A single serine, sitting where a loop runs into a helix, is the landmark of this site. It belongs to an anti-sigma factor antagonist from Clostridia, a family typically switched on and off by phosphorylation of a conserved serine. The binder is a nanobody, which reaches its target mainly through three variable loops. Every structure here, and every effect on binding, comes from a structure prediction model's judgement of the interface; nothing was measured in a laboratory.

Target sequence: MSGELNIKEENLGDSIEVYLDGEVDIYTSQRLKDKLYGIIEKNQLDLRINCRDLSYIDSTGLGIFVGALKKAKQNGKSIYISELKENIKKLFMITGLDKLFIIEE
Starting nanobody: QVQLVESGGGLVQPGGSLRLSCVDSRSNSSNLINNWYRQAPGKERELVAALFGLDFTLYADSVKGRFTISRDNAKNTVYLQMRDLKPEDTAVYYCNLLDPGTLRFGPWGQGTQVTVSS

Predicted starting complex, target first:
Amino acid sequence: MSGELNIKEENLGDSIEVYLDGEVDIYTSQRLKDKLYGIIEKNQLDLRINCRDLSYIDSTGLGIFVGALKKAKQNGKSIYISELKENIKKLFMITGLDKLFIIEE
Amino acid sequence: QVQLVESGGGLVQPGGSLRLSCVDSRSNSSNLINNWYRQAPGKERELVAALFGLDFTLYADSVKGRFTISRDNAKNTVYLQMRDLKPEDTAVYYCNLLDPGTLRFGPWGQGTQVTVSS
Repeated sequence: MSGELNIKEENLGDSIEVYLDGEVDIYTSQRLKDKLYGIIEKNQLDLRINCRDLSYIDSTGLGIFVGALKKAKQNGKSIYISELKENIKKLFMITGLDKLFIIEE
Repeated sequence: QVQLVESGGGLVQPGGSLRLSCVDSRSNSSNLINNWYRQAPGKERELVAALFGLDFTLYADSVKGRFTISRDNAKNTVYLQMRDLKPEDTAVYYCNLLDPGTLRFGPWGQGTQVTVSS
């Protein structure tokens, strides 16, 4: 359903894993931004974003991912993205984002 | 129906500047990805710049530091500011919108020719 996003966070010791469940759009993007940027500002760990249950992401959401990556790289860290659904994986490939992020199965 | 009208191209000397404009007659584009592409003779169309949301940008390595993509939402216009132009920038430049939900581009416009020649 549009406008719903649940975000869970898990500290794995050497990284932080975030699980996205739902959709990133105009109604949920600020919550995503606050969560991701907050984790990066409080940690000097790699960020892992598990997208198994991410069903939709729009231009603003992709921009938040890019902004998060830029912040992480300021501390020499990267962002790993895992379990993208096929349509969203294609979106990353078409936009060239697959070359900026570390995409995992 | 999306109508994209590119303008601002022309003939310019190396080192010169041009600002390209792309007007979208529809008003709803914040969920779409704004792109500039170019196609030189005998080459494939290539991505030059992308704008995600309101302010996140990516650029092809060949244009980083010289080109800037931006958007004026009040005018539904996307710009490509080109500085320090080089002969290899000669191409027809196209703007387009990518729908992240459908993975479809809107209809391509006619493009605008940029020619960099001494």

Residues are numbered straight along each chain, not by an antibody scheme. The landmark is the target's Ser59, flanked by Asp58 and Thr60. Beyond it lies a greasy patch that includes Leu62, Val66, Leu91, Ile94 and Leu97. In the starting model, the binder's first loop and Gly53 of its second loop meet Ser59, while Phe52, Phe56 and Leu58 of the second loop and Leu103 of the third cover greasier ground. Each variant below is built on the running best, and its replacements are kept only if it becomes the new running best. Try to answer each question before reading the result.

## Variant 1: S30K/L32E/F52I/F56D

Should I prioritize S30K/L32E/F52I/F56D when choosing which binders to make? In the first loop, Ser30 lies lightly against the target's Ser59 and Thr60, and Leu32 makes a backbone hydrogen bond to Ser59. In the second, Phe52 packs on Leu62, Thr95 and Leu97, and Phe56 on Gly63 and Gly67.

Result: No, deprioritize it; predicted binding falls sharply, and the running best stands. The model settles on no pose it trusts, so there are no new contacts to read. Placing a charged aspartate where Phe56 met the helix probably hurts, but four replacements came together and none can be singled out.

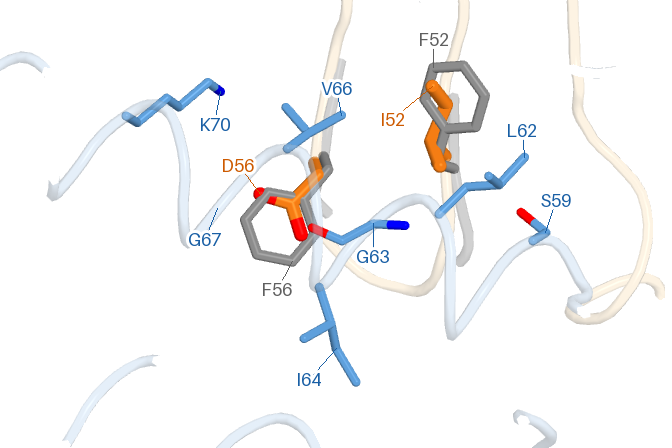
Close-up of F52I and F56D, with the old side chains in gray, the new ones in orange and target residues including Leu62, Gly63 and Gly67 in blue. In every panel, a dashed line is a polar contact in that particular model; the description keeps to bonds found in a majority of the models.

## Variant 2: L103I

Is binding to the target preserved in the L103I variant? Leu103, in the third loop, packs on the target's Asn87, Lys90, Leu91 and Ile94.

Result: No, it's reduced, by the model's estimate, and Leu103 stays. Ile103 still packs on Asn87, Lys90 and Leu91 but no longer on Ile94. Isoleucine is as greasy as leucine but branches differently, so the likely problem is shape rather than polarity.

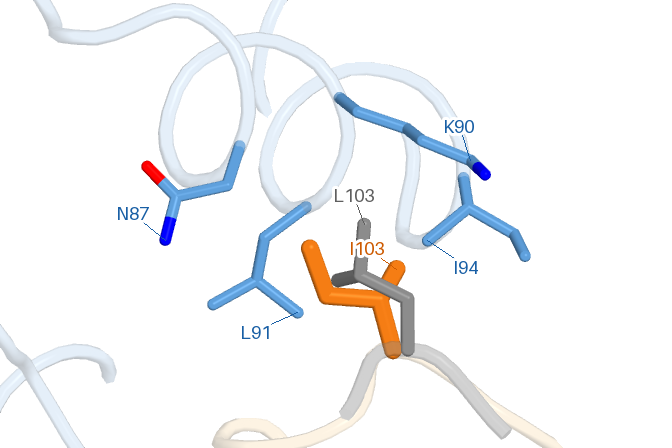
Close-up of L103I beside the target's Asn87, Lys90, Leu91 and Ile94.

## Variant 3: N31T/L58F/G101V/F105V

Could you possibly give me your verdict on N31T/L58F/G101V/F105V: a help, a hindrance, or neither for binding the target? Asn31 packs on the target's Asp58 and shares a backbone-to-backbone hydrogen bond with Ser59. Leu58 packs on Leu97 and Leu100, Gly101 only grazes Tyr56, and Phe105 packs on Ile94.

Result: A hindrance, and a large one by prediction; the running best is unchanged. No trustworthy pose emerges. The swaps alter size at several points of contact at once, and the model does not show which one does the damage.

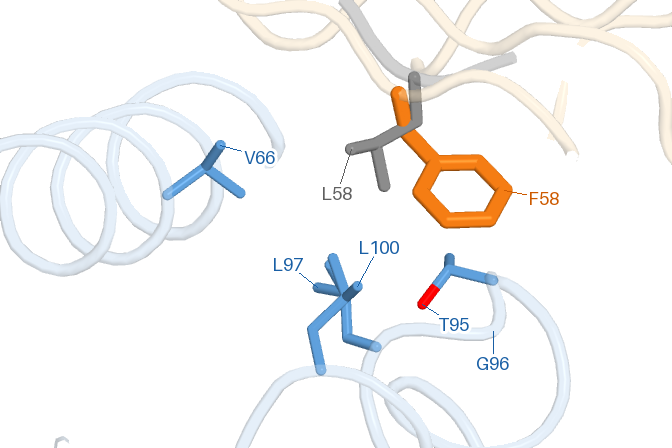
Close-up of L58F near the target's Val66, Thr95, Leu97 and Leu100.

## Variant 4: I33T

Does I33T improve binding to the target? Ile33, in the first loop, packs on the target's Ser59.

Result: No, it makes predicted binding much worse, so Ile33 remains. Thr33 still packs on Ser59, but the binder's Leu58 loses its packing on Leu97. Threonine is more polar than isoleucine, and that loss of greasy character is a plausible cause.

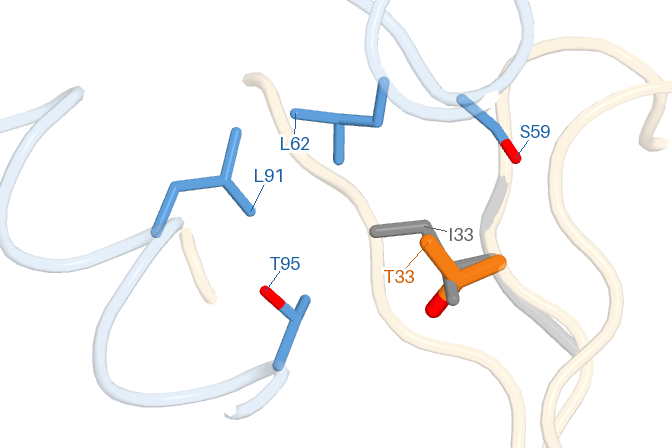
Close-up of I33T near the target's Ser59, Leu62, Leu91 and Thr95.

## Variant 5: L51F/F52Y

Should I prioritize L51F/F52Y when choosing which binders to make? These neighbors sit in the second loop. Leu51 lightly brushes the target's Ser59, while Phe52 packs on Leu62, Thr95 and Leu97.

Result: No, deprioritize it; binding is predicted to fall, and neither replacement is kept. Phe51 still only brushes Ser59. Tyr52 packs on Leu62 and Gly63, giving up Thr95 and Leu97. Leu54 gains packing on Thr60 and Ile64, and Leu98 on Ile94, without rescuing the variant. Tyrosine's polar hydroxyl may suit this greasy patch poorly, though L51F could share the blame.

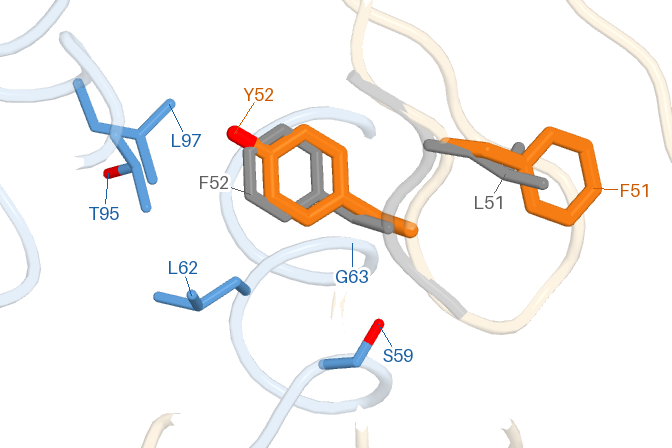
Close-up of L51F and F52Y with the target's Ser59, Leu62, Gly63, Thr95 and Leu97.

## Variant 6: G53R

Is binding to the target preserved in the G53R variant? Gly53 has no side chain. Its backbone makes two hydrogen bonds with the target's Ser59, one of them to Ser59's own backbone.

Result: No, it's reduced in the model, and the glycine stays. Arg53 keeps one backbone hydrogen bond to Ser59 and packs on Ser59 and Thr60, but the backbone-to-backbone bond is gone. Leu47 and Leu98 gain packing on Thr95 and Ile94. A bulky side chain probably disturbs the close approach that glycine allows.

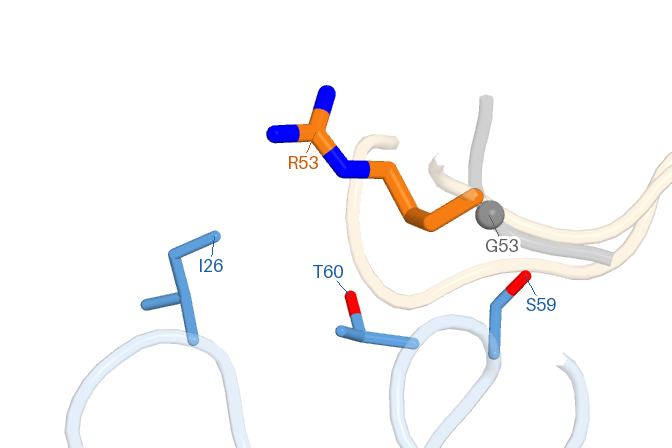
Close-up of G53R beside the target's Ile26, Ser59 and Thr60.

## Variant 7: F56L/P100H

Could you possibly give me your verdict on F56L/P100H: a help, a hindrance, or neither for binding the target? Phe56 packs on the target's Gly63 and Gly67, and Pro100, in the third loop, packs on Asp58 and Leu91.

Result: A hindrance, with a large predicted loss; the running best holds. The model offers no dependable pose. Histidine is more polar than proline, which may suit Leu91 poorly, but the two replacements are not separated.

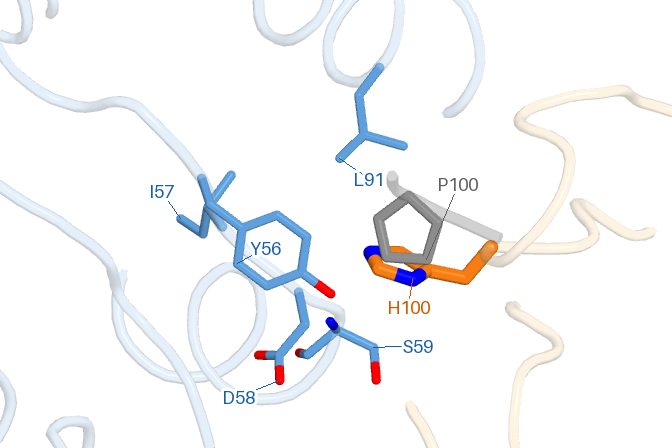
Close-up of P100H near the target's Tyr56, Asp58 and Leu91.

## Variant 8: L32I/F52Y/L58T/L98I

Does L32I/F52Y/L58T/L98I improve binding to the target? Leu32 makes a backbone hydrogen bond to the target's Ser59. Phe52 packs on Leu62, Thr95 and Leu97, Leu58 on Leu97 and Leu100, and Leu98 lies lightly against Leu91, Ile94 and Thr95.

Result: No, it makes predicted binding worse, and all four are dropped. Ile32 keeps its backbone bond, and Ile98 packs on Ile94. Tyr52 packs on Leu62, Gly63, Val66 and Leu97, and its side chain bonds to the backbone of Thr95. Thr58 packs on Val66 and Leu100 but loses Leu97, and Thr57 gains a backbone hydrogen bond to Lys70. Extra hydrogen bonds evidently do not guarantee a better prediction; threonine's polarity at 58 is one possible cost.

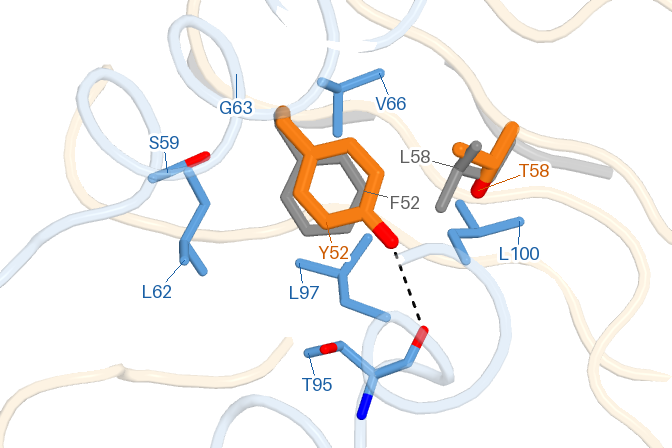
Close-up of F52Y and L58T among the target's Leu62, Val66, Thr95, Leu97 and Leu100.

## Variant 9: F52L

Should I prioritize F52L when choosing which binders to make? Phe52 still packs on the target's Leu62, Thr95 and Leu97.

Result: Yes, prioritize it; predicted binding rises, and F52L is carried forward in the new running best. Leu52 packs on Leu62, Gly63 and Leu97. Leu47 picks up Thr95, while Leu58 lets go of Leu100. Leucine stays greasy but is smaller than phenylalanine, which probably suits this patch.

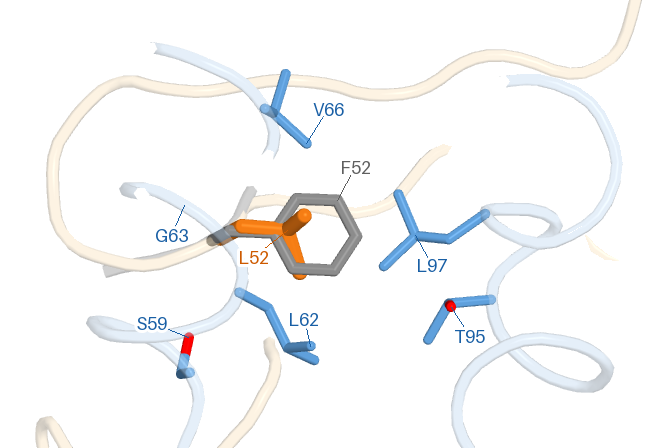
Close-up of F52L with the target's Leu62, Gly63, Thr95 and Leu97.

## Variant 10: G101R

Is binding to the target preserved in the G101R variant? Gly101, in the third loop, only grazes the target's Tyr56.

Result: Yes, essentially preserved, according to the model, but with no gain to justify carrying it forward. Arg101 forms a salt bridge with Glu23 and packs on Tyr56, while Leu98 and Phe105 both pack on Ile94. The opposite charges match, yet the exposed salt bridge may add little by itself.

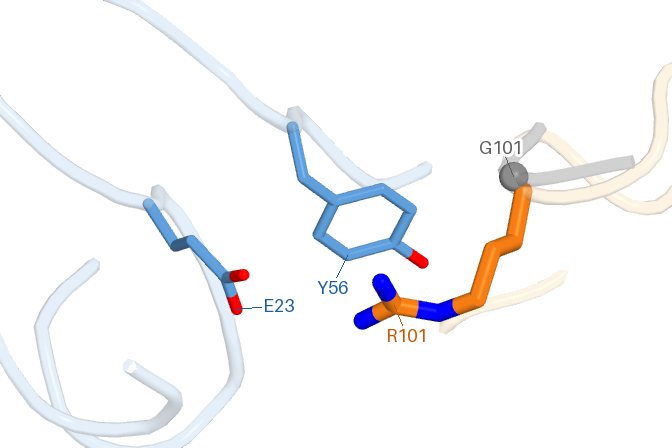
Close-up of G101R reaching toward the target's Glu23 and Tyr56.

## Variant 11: S30R/I33R/L52S/L58V

Could you possibly give me your verdict on S30R/I33R/L52S/L58V: a help, a hindrance, or neither for binding the target? Ser30 lies lightly against the target's Ile26, Ser59 and Thr60, and Ile33 packs on Ser59. Leu52 packs on Leu62, Gly63 and Leu97, and Leu58 on Thr95 and Leu97.

Result: A hindrance, and a severe one in the prediction; the running best is untouched. No credible pose appears. Swapping greasy side chains for a charged arginine at 33 and a small, polar serine at 52 likely weakens the packing, though the shares of blame are unknown.

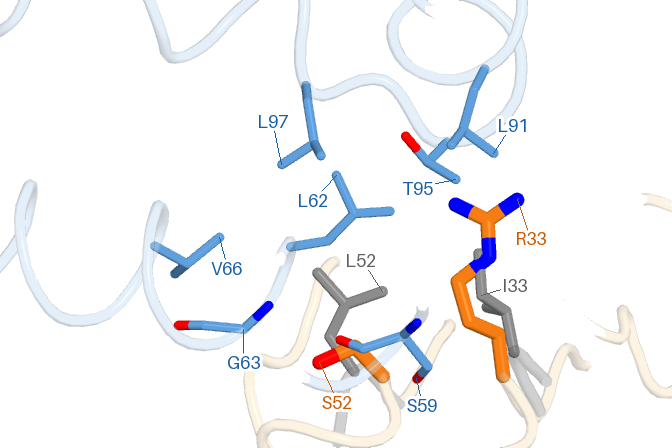
Close-up of I33R and L52S, the variant laid onto the earlier design's pose, near the target's Ser59, Leu62, Leu91 and Leu97.

## Variant 12: N31S

Does N31S improve binding to the target? Asn31 packs on the target's Asp58 and shares a backbone-to-backbone hydrogen bond with Ser59.

Result: No, it's roughly neutral in the model, so Asn31 stays for now. Ser31 keeps both contacts. Serine is smaller but also polar, which probably explains why so little changes.

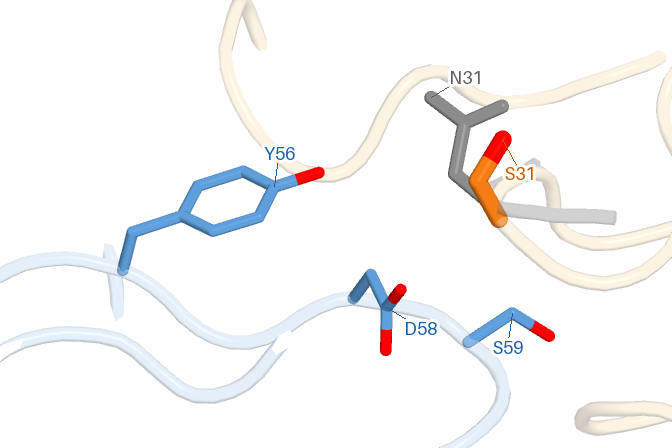
Close-up of N31S beside the target's Tyr56, Asp58 and Ser59.

## Variant 13: G101E

Should I prioritize G101E when choosing which binders to make? Gly101 grazes the target's Tyr56, in the neighborhood of the acidic Glu23.

Result: No, deprioritize it; predicted binding falls steeply, and Gly101 stays. The model has no pose it can stand behind. Glutamate brings negative charge toward a negatively charged part of the target, so repulsion is a reasonable suspect.

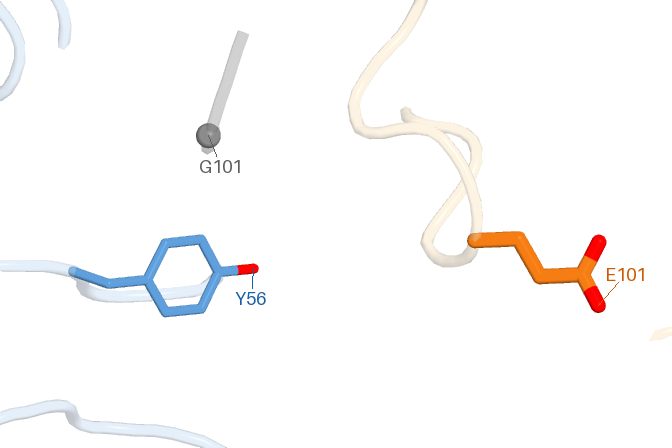
Close-up of G101E, the variant laid onto the earlier design's pose, with the target's Tyr56.

## Variant 14: L51T/G53A/F56L/L103Y

Is binding to the target preserved in the L51T/G53A/F56L/L103Y variant? Leu51 brushes the target's Ser59, and Gly53 makes its two backbone hydrogen bonds there. Phe56 packs on Gly63, Val66 and Gly67, and Leu103 on Asn87, Lys90 and Leu91.

Result: No, it's greatly reduced by prediction, and nothing is carried forward. The pose cannot be trusted. Tyrosine is much larger than leucine and may not fit at 103, but the other three changes cloud the picture.

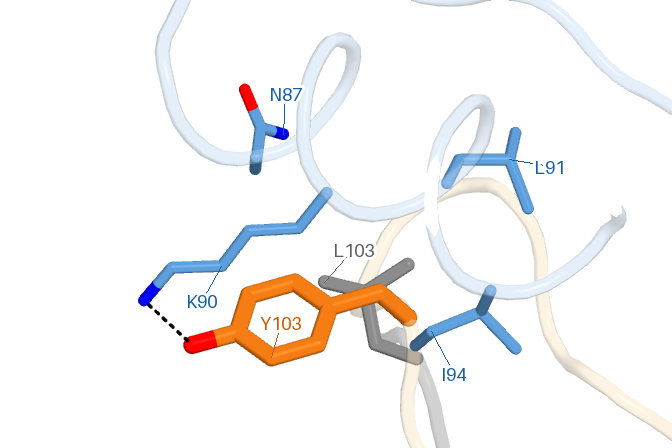
Close-up of L103Y near the target's Asn87, Lys90, Leu91 and Ile94.

## Variant 15: L51H/L52Y/G53H/G101Y

Could you possibly give me your verdict on L51H/L52Y/G53H/G101Y: a help, a hindrance, or neither for binding the target? Leu51 brushes the target's Ser59, and Leu52 packs on Leu62, Gly63 and Leu97. Gly53 makes two backbone hydrogen bonds with Ser59, and Gly101 grazes Tyr56.

Result: A hindrance, again with a large predicted drop; the running best survives. His51 holds no steady contact, and Tyr52 loses Leu97. His53 packs on Ile26, Ser59 and Thr60 and bonds to Thr60, but keeps only one backbone bond to Ser59. Tyr101 packs on Tyr56. Elsewhere, Leu54 gains Thr60, Phe56 gains Ile64 and Thr57 a backbone bond to Lys70, while Leu47 loses Thr95 and Leu58 loses Leu97. The new polar contacts apparently do not repay the lost greasy ones.

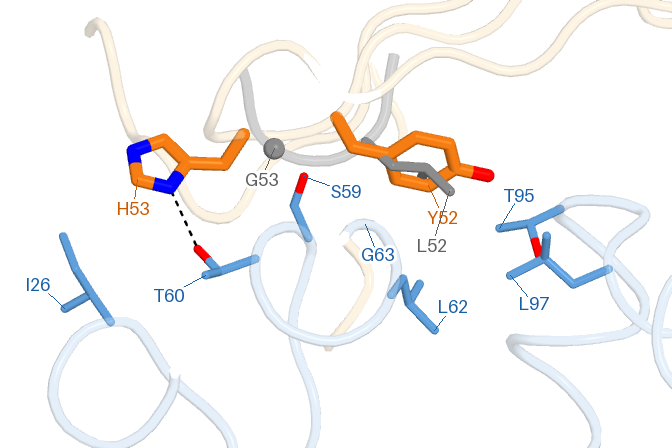
Close-up of L52Y and G53H among the target's Ser59, Thr60, Leu62, Gly63 and Leu97.

## Variant 16: G53L

Does G53L improve binding to the target? Gly53 still makes its two backbone hydrogen bonds with the target's Ser59.

Result: No, it makes predicted binding far worse, and the glycine is retained. No reliable pose is found. This replacement stands alone, so the loss belongs to it; the added bulk is the likely cause.

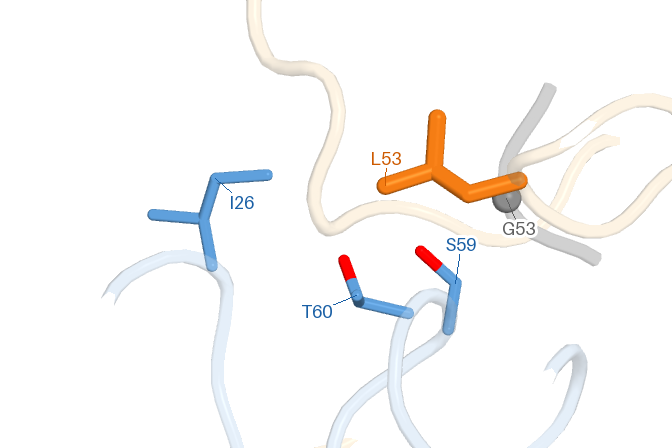
Close-up of G53L beside the target's Ile26, Ser59 and Thr60.

## Variant 17: S30L/N31S/F56I/G101R

Should I prioritize S30L/N31S/F56I/G101R when choosing which binders to make? Ser30 lies lightly against the target's Ile26, Ser59 and Thr60. Asn31 packs on Asp58 and shares a backbone bond with Ser59, Phe56 packs on Gly63, Val66 and Gly67, and Gly101 grazes Tyr56.

Result: Yes, prioritize it; binding is predicted to rise, and all four replacements join the running best. Leu30 makes two backbone hydrogen bonds to Thr60. Ser31 keeps its contacts and adds a hydrogen bond to Asp58. Ile56 packs on Gly63 and Val66, Arg101 on Tyr56, and Leu98 and Phe105 on Ile94. N31S and G101R were each neutral alone, so the gain may come from S30L, F56I or the combination; the model does not say which.

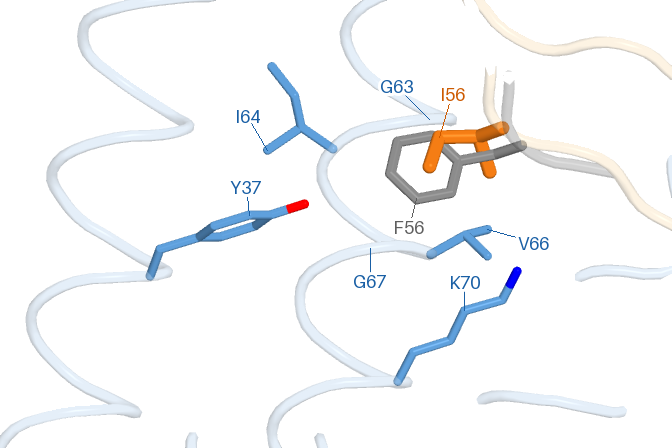
Close-up of F56I with the target's Gly63, Ile64, Val66, Gly67 and Lys70.

## Variant 18: L54E/T57A

Is binding to the target preserved in the L54E/T57A variant? Both residues are in the second loop. Leu54 has no steady contact with the target, and Thr57 only skims Lys70.

Result: Preserved and improved, in the model's view, and both replacements are carried forward. Glu54 still has no steady contact and Ala57 still only skims Lys70. Arg101 regains its salt bridge with Glu23, but the contacts don't explain why these two changes would bring that about.

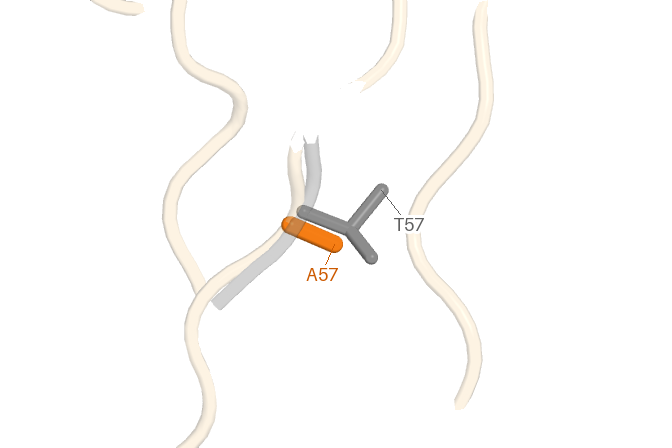
Close-up of T57A, where no target residue is close enough to be drawn.

## The final design

This last variant is the best overall, and its predicted binding is far better than the starting design's. It carries S30L/N31S/F52L/L54E/F56I/T57A/G101R, and the model is confident in its interface.

Final nanobody: QVQLVESGGGLVQPGGSLRLSCVDSRSNSLSLINNWYRQAPGKERELVAALLGEDIALYADSVKGRFTISRDNAKNTVYLQMRDLKPEDTAVYYCNLLDPRTLRFGPWGQGTQVTVSS

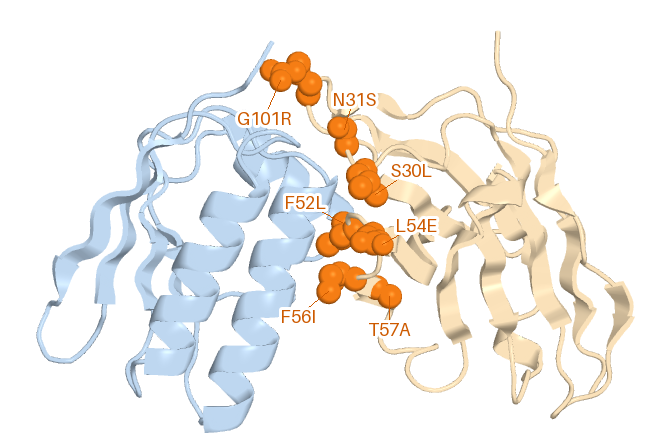
The whole final complex, with the target in pale blue, the binder in pale orange and the side chains that differ from the start shown as orange spheres.

## What this target wants from a binder

The predictions favor a close backbone fit around the target's Ser59. Binder position 53 should stay glycine: arginine and leucine each lose ground alone, and variants carrying alanine or histidine there also fail, though in company. Position 33 favors greasy isoleucine over threonine. Position 31 tolerates asparagine or serine, both polar beside Asp58.

On the greasy patch, leucine is the best choice seen at 52. Tyrosine appears only in losing combinations, as do isoleucine and serine, so their individual costs are uncertain. Leucine is also favored at 103, where even isoleucine costs something. Position 58 keeps leucine, since every variant that changes it does worse, but always alongside other changes. Isoleucine at 56 belongs to a winning combination, without proof that it helps alone.

Near Glu23, position 101 accepts arginine and should avoid glutamate. The broad advice is to keep greasy side chains of the right shape on the patch, leave glycine where the backbones meet, avoid negative charge near Glu23, and not to count on extra hydrogen bonds to make up for lost packing.